Side-chain swaps in a nanobody designed against YcgZ

The target is the two-component-system connector protein YcgZ from Duffyella gerundensis.

Target sequence: MLQQRRTPEAEHTVSDYMQSSNDAFPSSQETLGHIVTDIIRAGETVSRKAICAKLLARLSDNQDPELEKQYHELIALLLGRE

Starting nanobody, numbered sequentially along the chain: QVQLVEYGGGSVQAGGYLRLSCVASGSIPGLYYGGWYRQAPGKERELVASIIRSGGTYYADSVKGRFTISRDNAKNTVYLQMNSLKPEDTAVYYCAALILLGGLNDYWGQGTQVTVSS

Predicted starting complex, target first:
Amino acid sequence: MLQQRRTPEAEHTVSDYMQSSNDAFPSSQETLGHIVTDIIRAGETVSRKAICAKLLARLSDNQDPELEKQYHELIALLLGRE
Amino acid sequence: QVQLVEYGGGSVQAGGYLRLSCVASGSIPGLYYGGWYRQAPGKERELVASIIRSGGTYYADSVKGRFTISRDNAKNTVYLQMNSLKPEDTAVYYCAALILLGGLNDYWGQGTQVTVSS
């Protein structure tokens, strides 16, 4: 009983991904969290400039245009508010 | 050591155009990011357009199709071509850059006033 409708809902969920706005890619907060985690795991100091360096590296890998927009906006956040 | 200087600001009527230049002084080995920001009275500074070393660009929605960012590596200059100007574009425009010089550092210009009269 519990699982009977989940398969059709999984198909509707895939449909919803195609219809929803931006649920399919990470939020700005998720991106920052991944970057900070990477810096910490590398044994490096977390700083605005270290995060900017990681964002620039991601931009160089030539990603999805929506991710590129997010990365530029994150750099702006880190530089614009000293 | 490194200084950014903005040129090209001024007053123009709505529908007009201006071209801003941001010139980096000194010998710089790598400009990784150049950006134009603007701040209107009583508002937060906002990103207008930016360009990375590989040539990728970004534009705020409010300026897409009207503004174009570009760079000239030989002159260490970042440009902002502003077409179809509107009164809401009135602001102080600041150039910012991320430059690799002993480490990645940010640099800011002093700003140039752009005034668009209706």
């Amino acid at each position: 009983m519990l699982q009977q409708r989940r398969t059709p809902e999984a198909e509707h969920t895939v449909s919803d991904y195609m219809q929803s706005s931006n649920d399919a890619f990470p939020s700005s907060q998720e991106t920052l969290g991944h970057i900070v985690t990477d810096i910490i795991r590398a044994g490096e100091t977390v700083s605005r400039k270290a995060i900017c360096a990681k964002l620039l590296a991601r931009l160089s890998d030539n990603q999805d245009p929506e991710l590129e927009k997010q990365y530029h906006e994150l750099i702006a956040l880190l530089l614009g508010r000293e | 050591q490194v200084q950014l200087v903005e040129y090209g600001g001024g007053s123009v009527q709505a529908g007009g155009y201006l071209r801003l230049s941001c010139v980096a002084s000194g010998s710089i080995p790598g400009l990784y990011y150049g950006g134009w920001y603007r701040q209107a009275p009583g508002k937060e500074r906002e990103l207008v357009a930016s360009i990375i070393r590989s040539g990728g660009t970004y534009y705020a929605d409010s300026v897409k199709g009207r503004f174009t960012i570009s760079r000239d590596n030989a002159k260490n200059t970042v440009y902002l071509q502003m077409n179809s100007l509107k009164p809401e574009d009135t602001a102080v425009y600041y150039c910012a850059a991320l430059i690799l010089l002993g480490g990645l550092n940010d640099y800011w210009g002093q700003g140039t006033q752009v005034t668009v009269s209706s």

However plausible they look, all the structures and binding effects described here are computed predictions, not measurements.

With Y58F and D106R introduced in the first step, the binder's predicted affinity falls sharply. In CDR2, Phe58 stays against the target's Lys69 and His72 but lacks the hydroxyl with which tyrosine hydrogen-bonds to Glu73. In CDR3, Asp106 lies against the target's Leu79, near the like-charged Glu82. Arg106 adds hydrogen bonds to the backbone of Leu78 and Leu79, but brings a positive charge close to the target's Arg48. That repulsion may outweigh the gains, though the pairing obscures each swap's share. The starting design remains the reference, the best design so far.

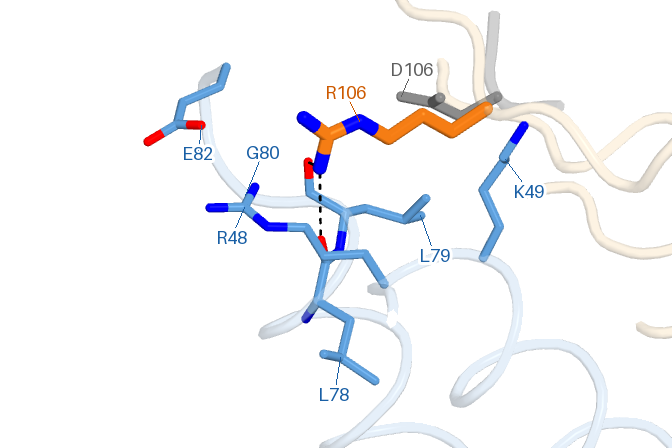
D106R among the target's Arg48, Lys49, Leu78, Leu79, Gly80 and Glu82, with the old side chain gray, the new one orange and target residues blue. Here and below, any dashes link polar atoms that lie close in one sampled model; the description keeps to bonds found in a majority of the models.

The computed verdict on T57S with N105W is reduced binding. Position 57 in CDR2 only grazes the target's His72, whether it holds threonine or serine. In CDR3, Asn105 scarcely reaches the target's Lys49, while Trp105 lies against it, and the binder's Asp106 is no longer close to Glu82. These changes look harmless or helpful, so the contacts do not explain the loss. Both swaps are dropped.

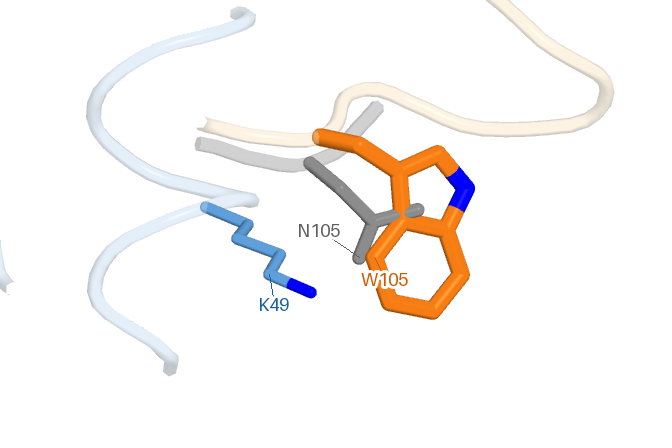
N105W beside the target's Lys49.

Versus the reference, a variant with Y58F and L104T is predicted to bind far worse. Phe58 again forgoes the hydrogen bond to the target's Glu73. In CDR3, Leu104 covers the target's Ala53 and Leu56; the shorter, more polar threonine keeps Ala53 and makes a backbone hydrogen bond to Lys49, but gives up Leu56. The binder's Tyr32 now meets Leu56, while its Leu98 loses Leu79. Poorer cover of this hydrophobic surface is a plausible cause, and neither swap is kept.

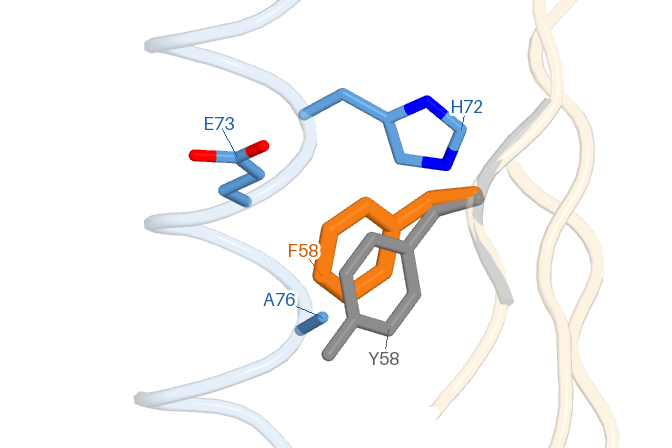
Y58F with the target's His72, Glu73 and Ala76, the old binder laid onto the new pose.

When I52V and T57I are introduced into CDR2, predicted binding improves. Valine is one carbon smaller than isoleucine yet preserves the nonpolar contact with the target's Leu59. Where Thr57 merely brushes His72, Ile57 forms a hydrogen bond to the target's Glu68. This bond uses the binder's backbone, so any benefit probably reflects how the loop sits. The two swaps cannot be credited separately, and both enter the reference.

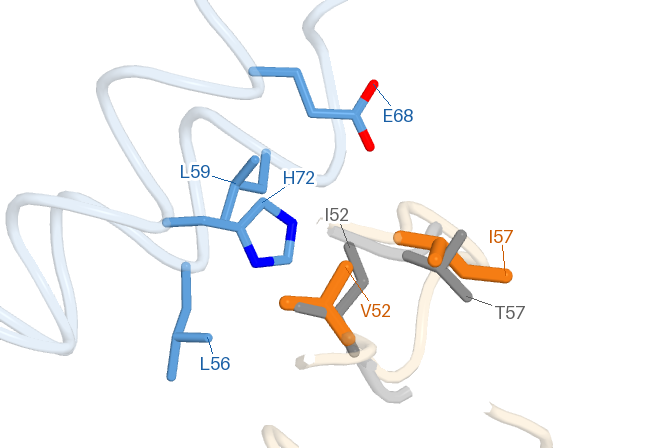
I52V and T57I with the target's Leu56, Leu59, Glu68 and His72.

In modelled binding, the Y32F variant underperforms the reference. Tyr32 in CDR1 is at the very edge of contact with the target's Leu56, and phenylalanine, lacking the hydroxyl, settles against it. An aromatic ring on a leucine would ordinarily seem favorable, so the contacts leave this decline unexplained. Tyrosine stays.

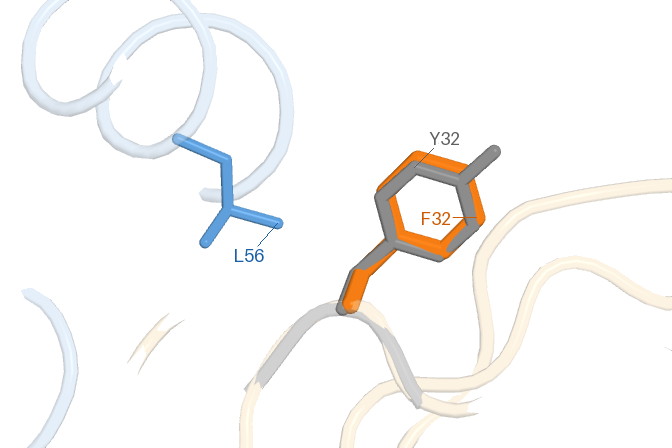
Y32F next to the target's Leu56.

With G56S introduced, the expected affinity rises. Gly56 in CDR2 has no side chain and hardly engages the target's Glu68 and His72, whereas serine hydrogen-bonds to both. Nearby, the binder's Val52 gains contact with Leu56 and its Ser54 bonds to the backbone of Leu59. Two contacts lapse: the backbone bond from Ile57 to Glu68, and that of the framework's Trp108 with the target's Gly80. A small hydroxyl able to donate and accept hydrogen bonds appears well matched to this polar pair, and Ser56 joins the reference.

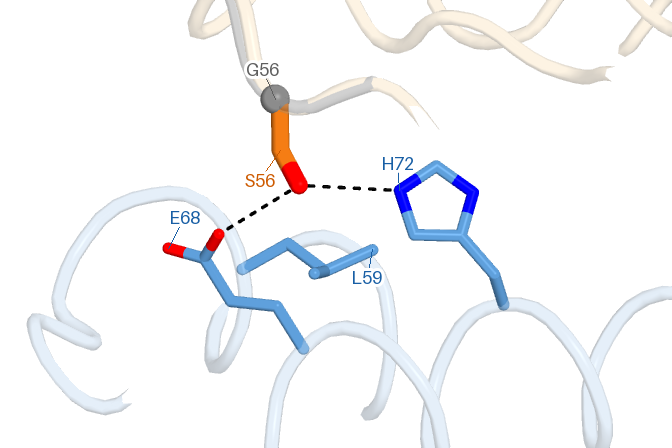
G56S with the target's Leu59, Glu68 and His72.

The predicted verdict on V52T is essentially unchanged binding. Val52 rests on the target's Leu56 and Leu59; threonine, similar in shape but polar, keeps only Leu56. The binder's Ser56 takes up contact with Leu59, while Ser54 loses its bond to that residue's backbone and Leu104 leaves Leu56. The CDR2 loop seems able to redistribute its contacts at little cost, and the reference keeps valine.

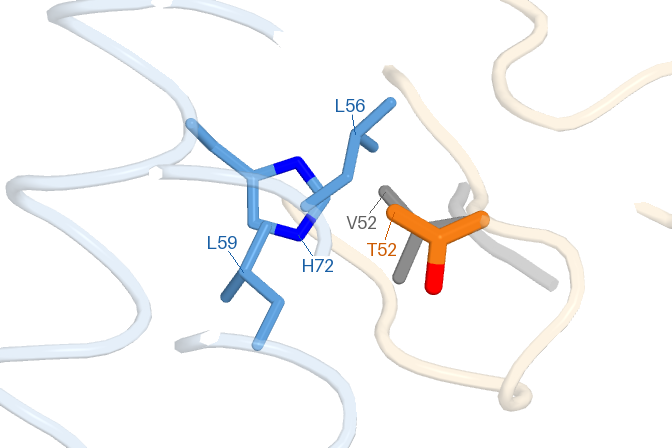
V52T with the target's Leu56, Leu59 and His72.

Versus the reference, Y32W is predicted to bind about equally well. Despite its larger ring system, tryptophan only skims the target's Leu56, just as tyrosine does. The extra bulk finds no new partner, and the swap is set aside.

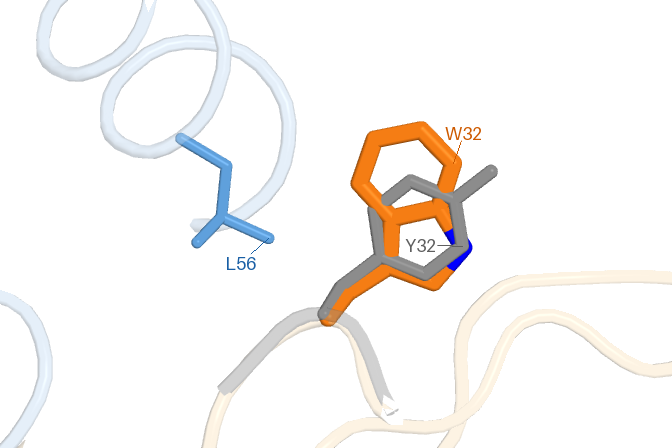
Y32W near the target's Leu56.

When Y33H and I57V are introduced together, modelled binding declines. Tyr33 in CDR1 spans the target's Ile75 and Leu79, but the smaller, more polar histidine reaches only Ile75. Val57, like isoleucine, has little contact with the target's His72. Elsewhere the binder gains contacts through Tyr32, Val52 and Trp108, while Ser54 parts from the target's Ser60 and Leu104 from Cys52. Lost cover over Leu79 is a reasonable suspect, although the valine may contribute. Neither swap is carried forward.

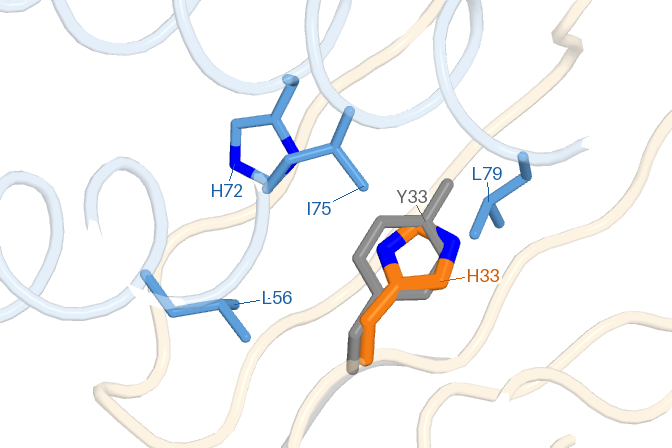
Y33H with the target's Leu56, His72, Ile75 and Leu79.

The I28V variant parallels the reference in predicted binding. Neither side chain at this CDR1 position makes lasting contact with the target, so removing one carbon has little to act on. Isoleucine is retained.

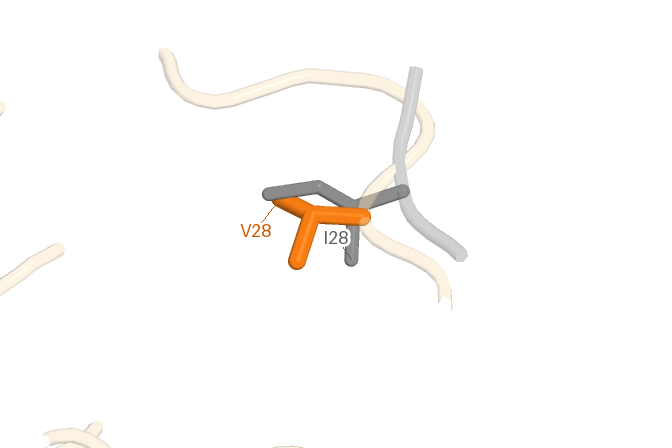
I28V, with no target residue close enough to be drawn.

With Y32N and D106E introduced, the computed affinity rises. Asn32 remains as marginal to the target's Leu56 as tyrosine is. Glu106 keeps aspartate's contact with Leu79 and, one methylene longer, forms a salt bridge with the target's Arg48 and a hydrogen bond to the backbone of Gly80. It also escapes the close approach to Glu82. In the binder's framework, Arg45 gains a bond to the backbone of Leu79, and Trp108 returns to Gly80. Charge pairing with Arg48 would fit both this gain and the earlier loss with D106R, but neither swap is tested alone. Both pass into the reference.

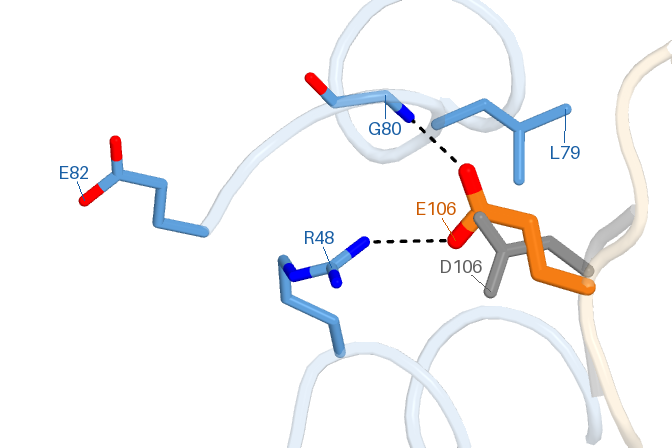
D106E with the target's Arg48, Leu79, Gly80 and Glu82.

For S54D, the modelled verdict is no appreciable change in binding. Ser54 in CDR2 hydrogen-bonds to the backbone of the target's Leu59 and sits against Ser60. Aspartate keeps only the Ser60 contact, and the binder's Arg45 loses its bond to Leu79. Neither bond appears essential, and the reference keeps serine.

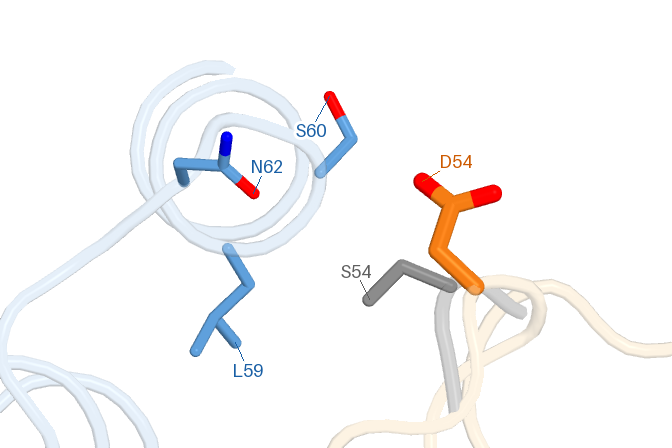
S54D with the target's Leu59, Ser60 and Asn62.

Versus the reference, Y58F on its own is expected to bind about as well. The ring still lies across the target's Lys69, His72 and Glu73, and only the hydrogen bond to Glu73 disappears. The hydroxyl thus seems dispensable. This points to D106R and L104T as the likelier causes of the two large losses involving Y58F, although the surrounding sequence has since changed. Tyr58 stays.

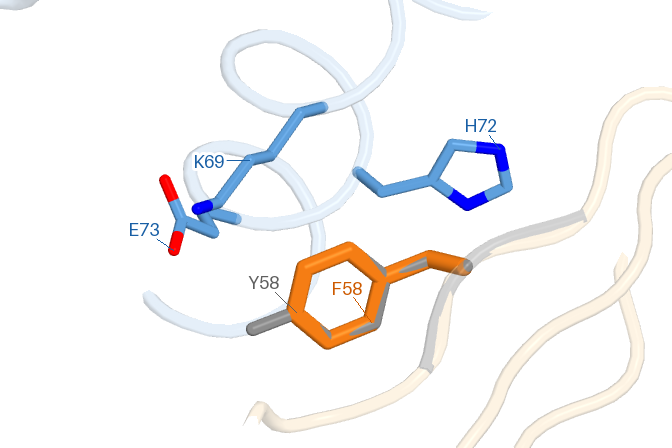
Y58F against the target's Lys69, His72 and Glu73.

When S54M is introduced, predicted binding holds steady. Methionine cannot reproduce serine's hydrogen bond to the backbone of the target's Leu59, but it still touches Ser60. The position evidently has room for a long nonpolar side chain without rewarding it, and the swap is not adopted.

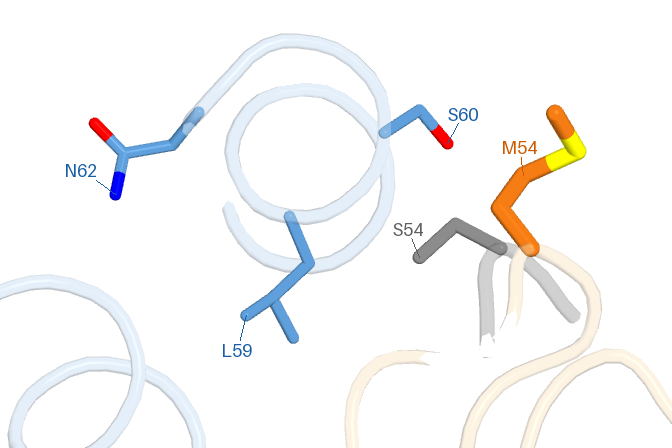
S54M with the target's Leu59, Ser60 and Asn62.

The S54V variant's computed binding is level with that of the reference. Valine likewise keeps the target's Ser60 and forfeits the bond to Leu59, while the binder's Arg45 loses Leu79 and its Val52 loses Leu56. Acidic, flexible and branched side chains fare alike here, suggesting that position 54 contributes little specificity. Serine remains.

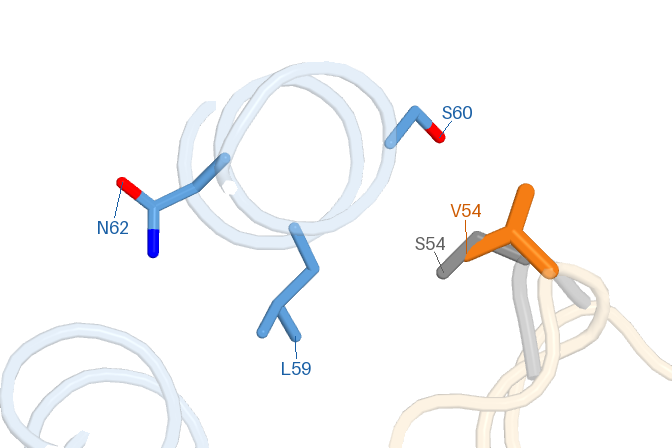
S54V with the target's Leu59, Ser60 and Asn62.

With L31I introduced, the predicted affinity is about the same. The swap moves a branch point in a CDR1 side chain that has no persistent contact with the target in either form, and the reference is left as it is.

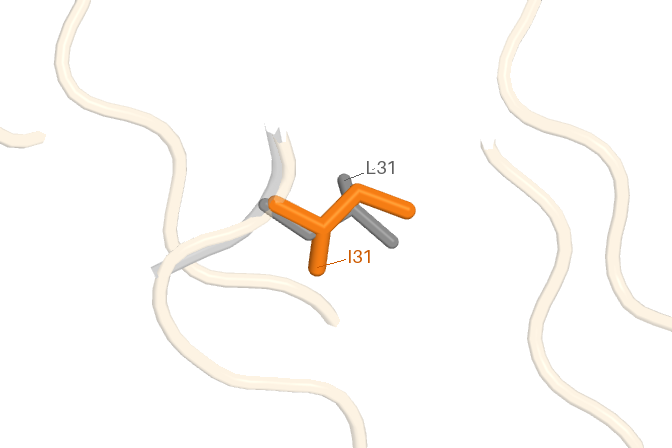
L31I, with no target residue near enough to be shown.

The best design overall carries Y32N, I52V, G56S, T57I and D106E. It is predicted to bind far better than the starting nanobody, and its interface is modelled with confidence.

Final sequence: QVQLVEYGGGSVQAGGYLRLSCVASGSIPGLNYGGWYRQAPGKERELVASIVRSGSIYYADSVKGRFTISRDNAKNTVYLQMNSLKPEDTAVYYCAALILLGGLNEYWGQGTQVTVSS

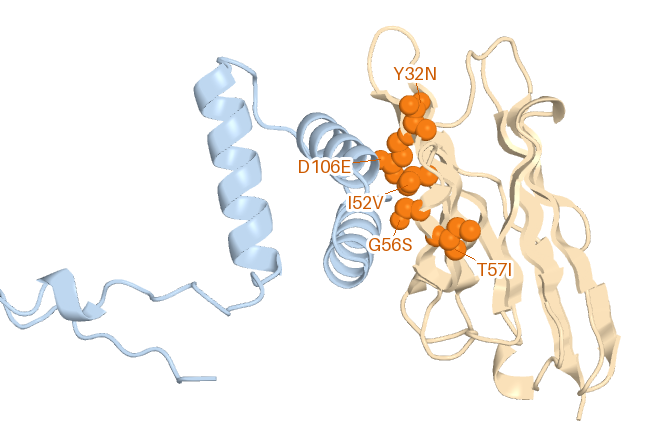
The whole final complex, with the target pale blue, the binder pale orange and the side chains that differ from the start as orange spheres.

The predictions favor a binder that keeps the target's largely helical hydrophobic surface covered. The binder's Leu98 and Leu104 lie over Cys52 and Leu56, Val52 meets Leu56 and Leu59, and Tyr33 spans Ile75 and Leu79. The framework takes part too, with Tyr37 and Leu47 on the target's Ala76 and Trp108 on Leu79 and Gly80, though these positions are never varied. An aromatic ring at binder position 58 lies across Lys69, His72 and Glu73, and tyrosine and phenylalanine serve about equally.

Among polar contacts, the clearest preference is for serine at binder position 56, bonding to the target's Glu68 and His72. Glutamate at 106, paired with the target's Arg48, is also favored, though the evidence comes from a double swap. Binder positions 28, 31 and 54 tolerate the replacements tried, and 52 accepts threonine.

The predictions argue against phenylalanine at binder position 32 and, less directly because they come from paired swaps, against arginine at 106, smaller polar residues at 33 and 104, and Ser57 together with Trp105. Added contact alone is a poor guide here: the favored designs keep their hydrophobic cover and give the target's polar groups partners of suitable reach and charge.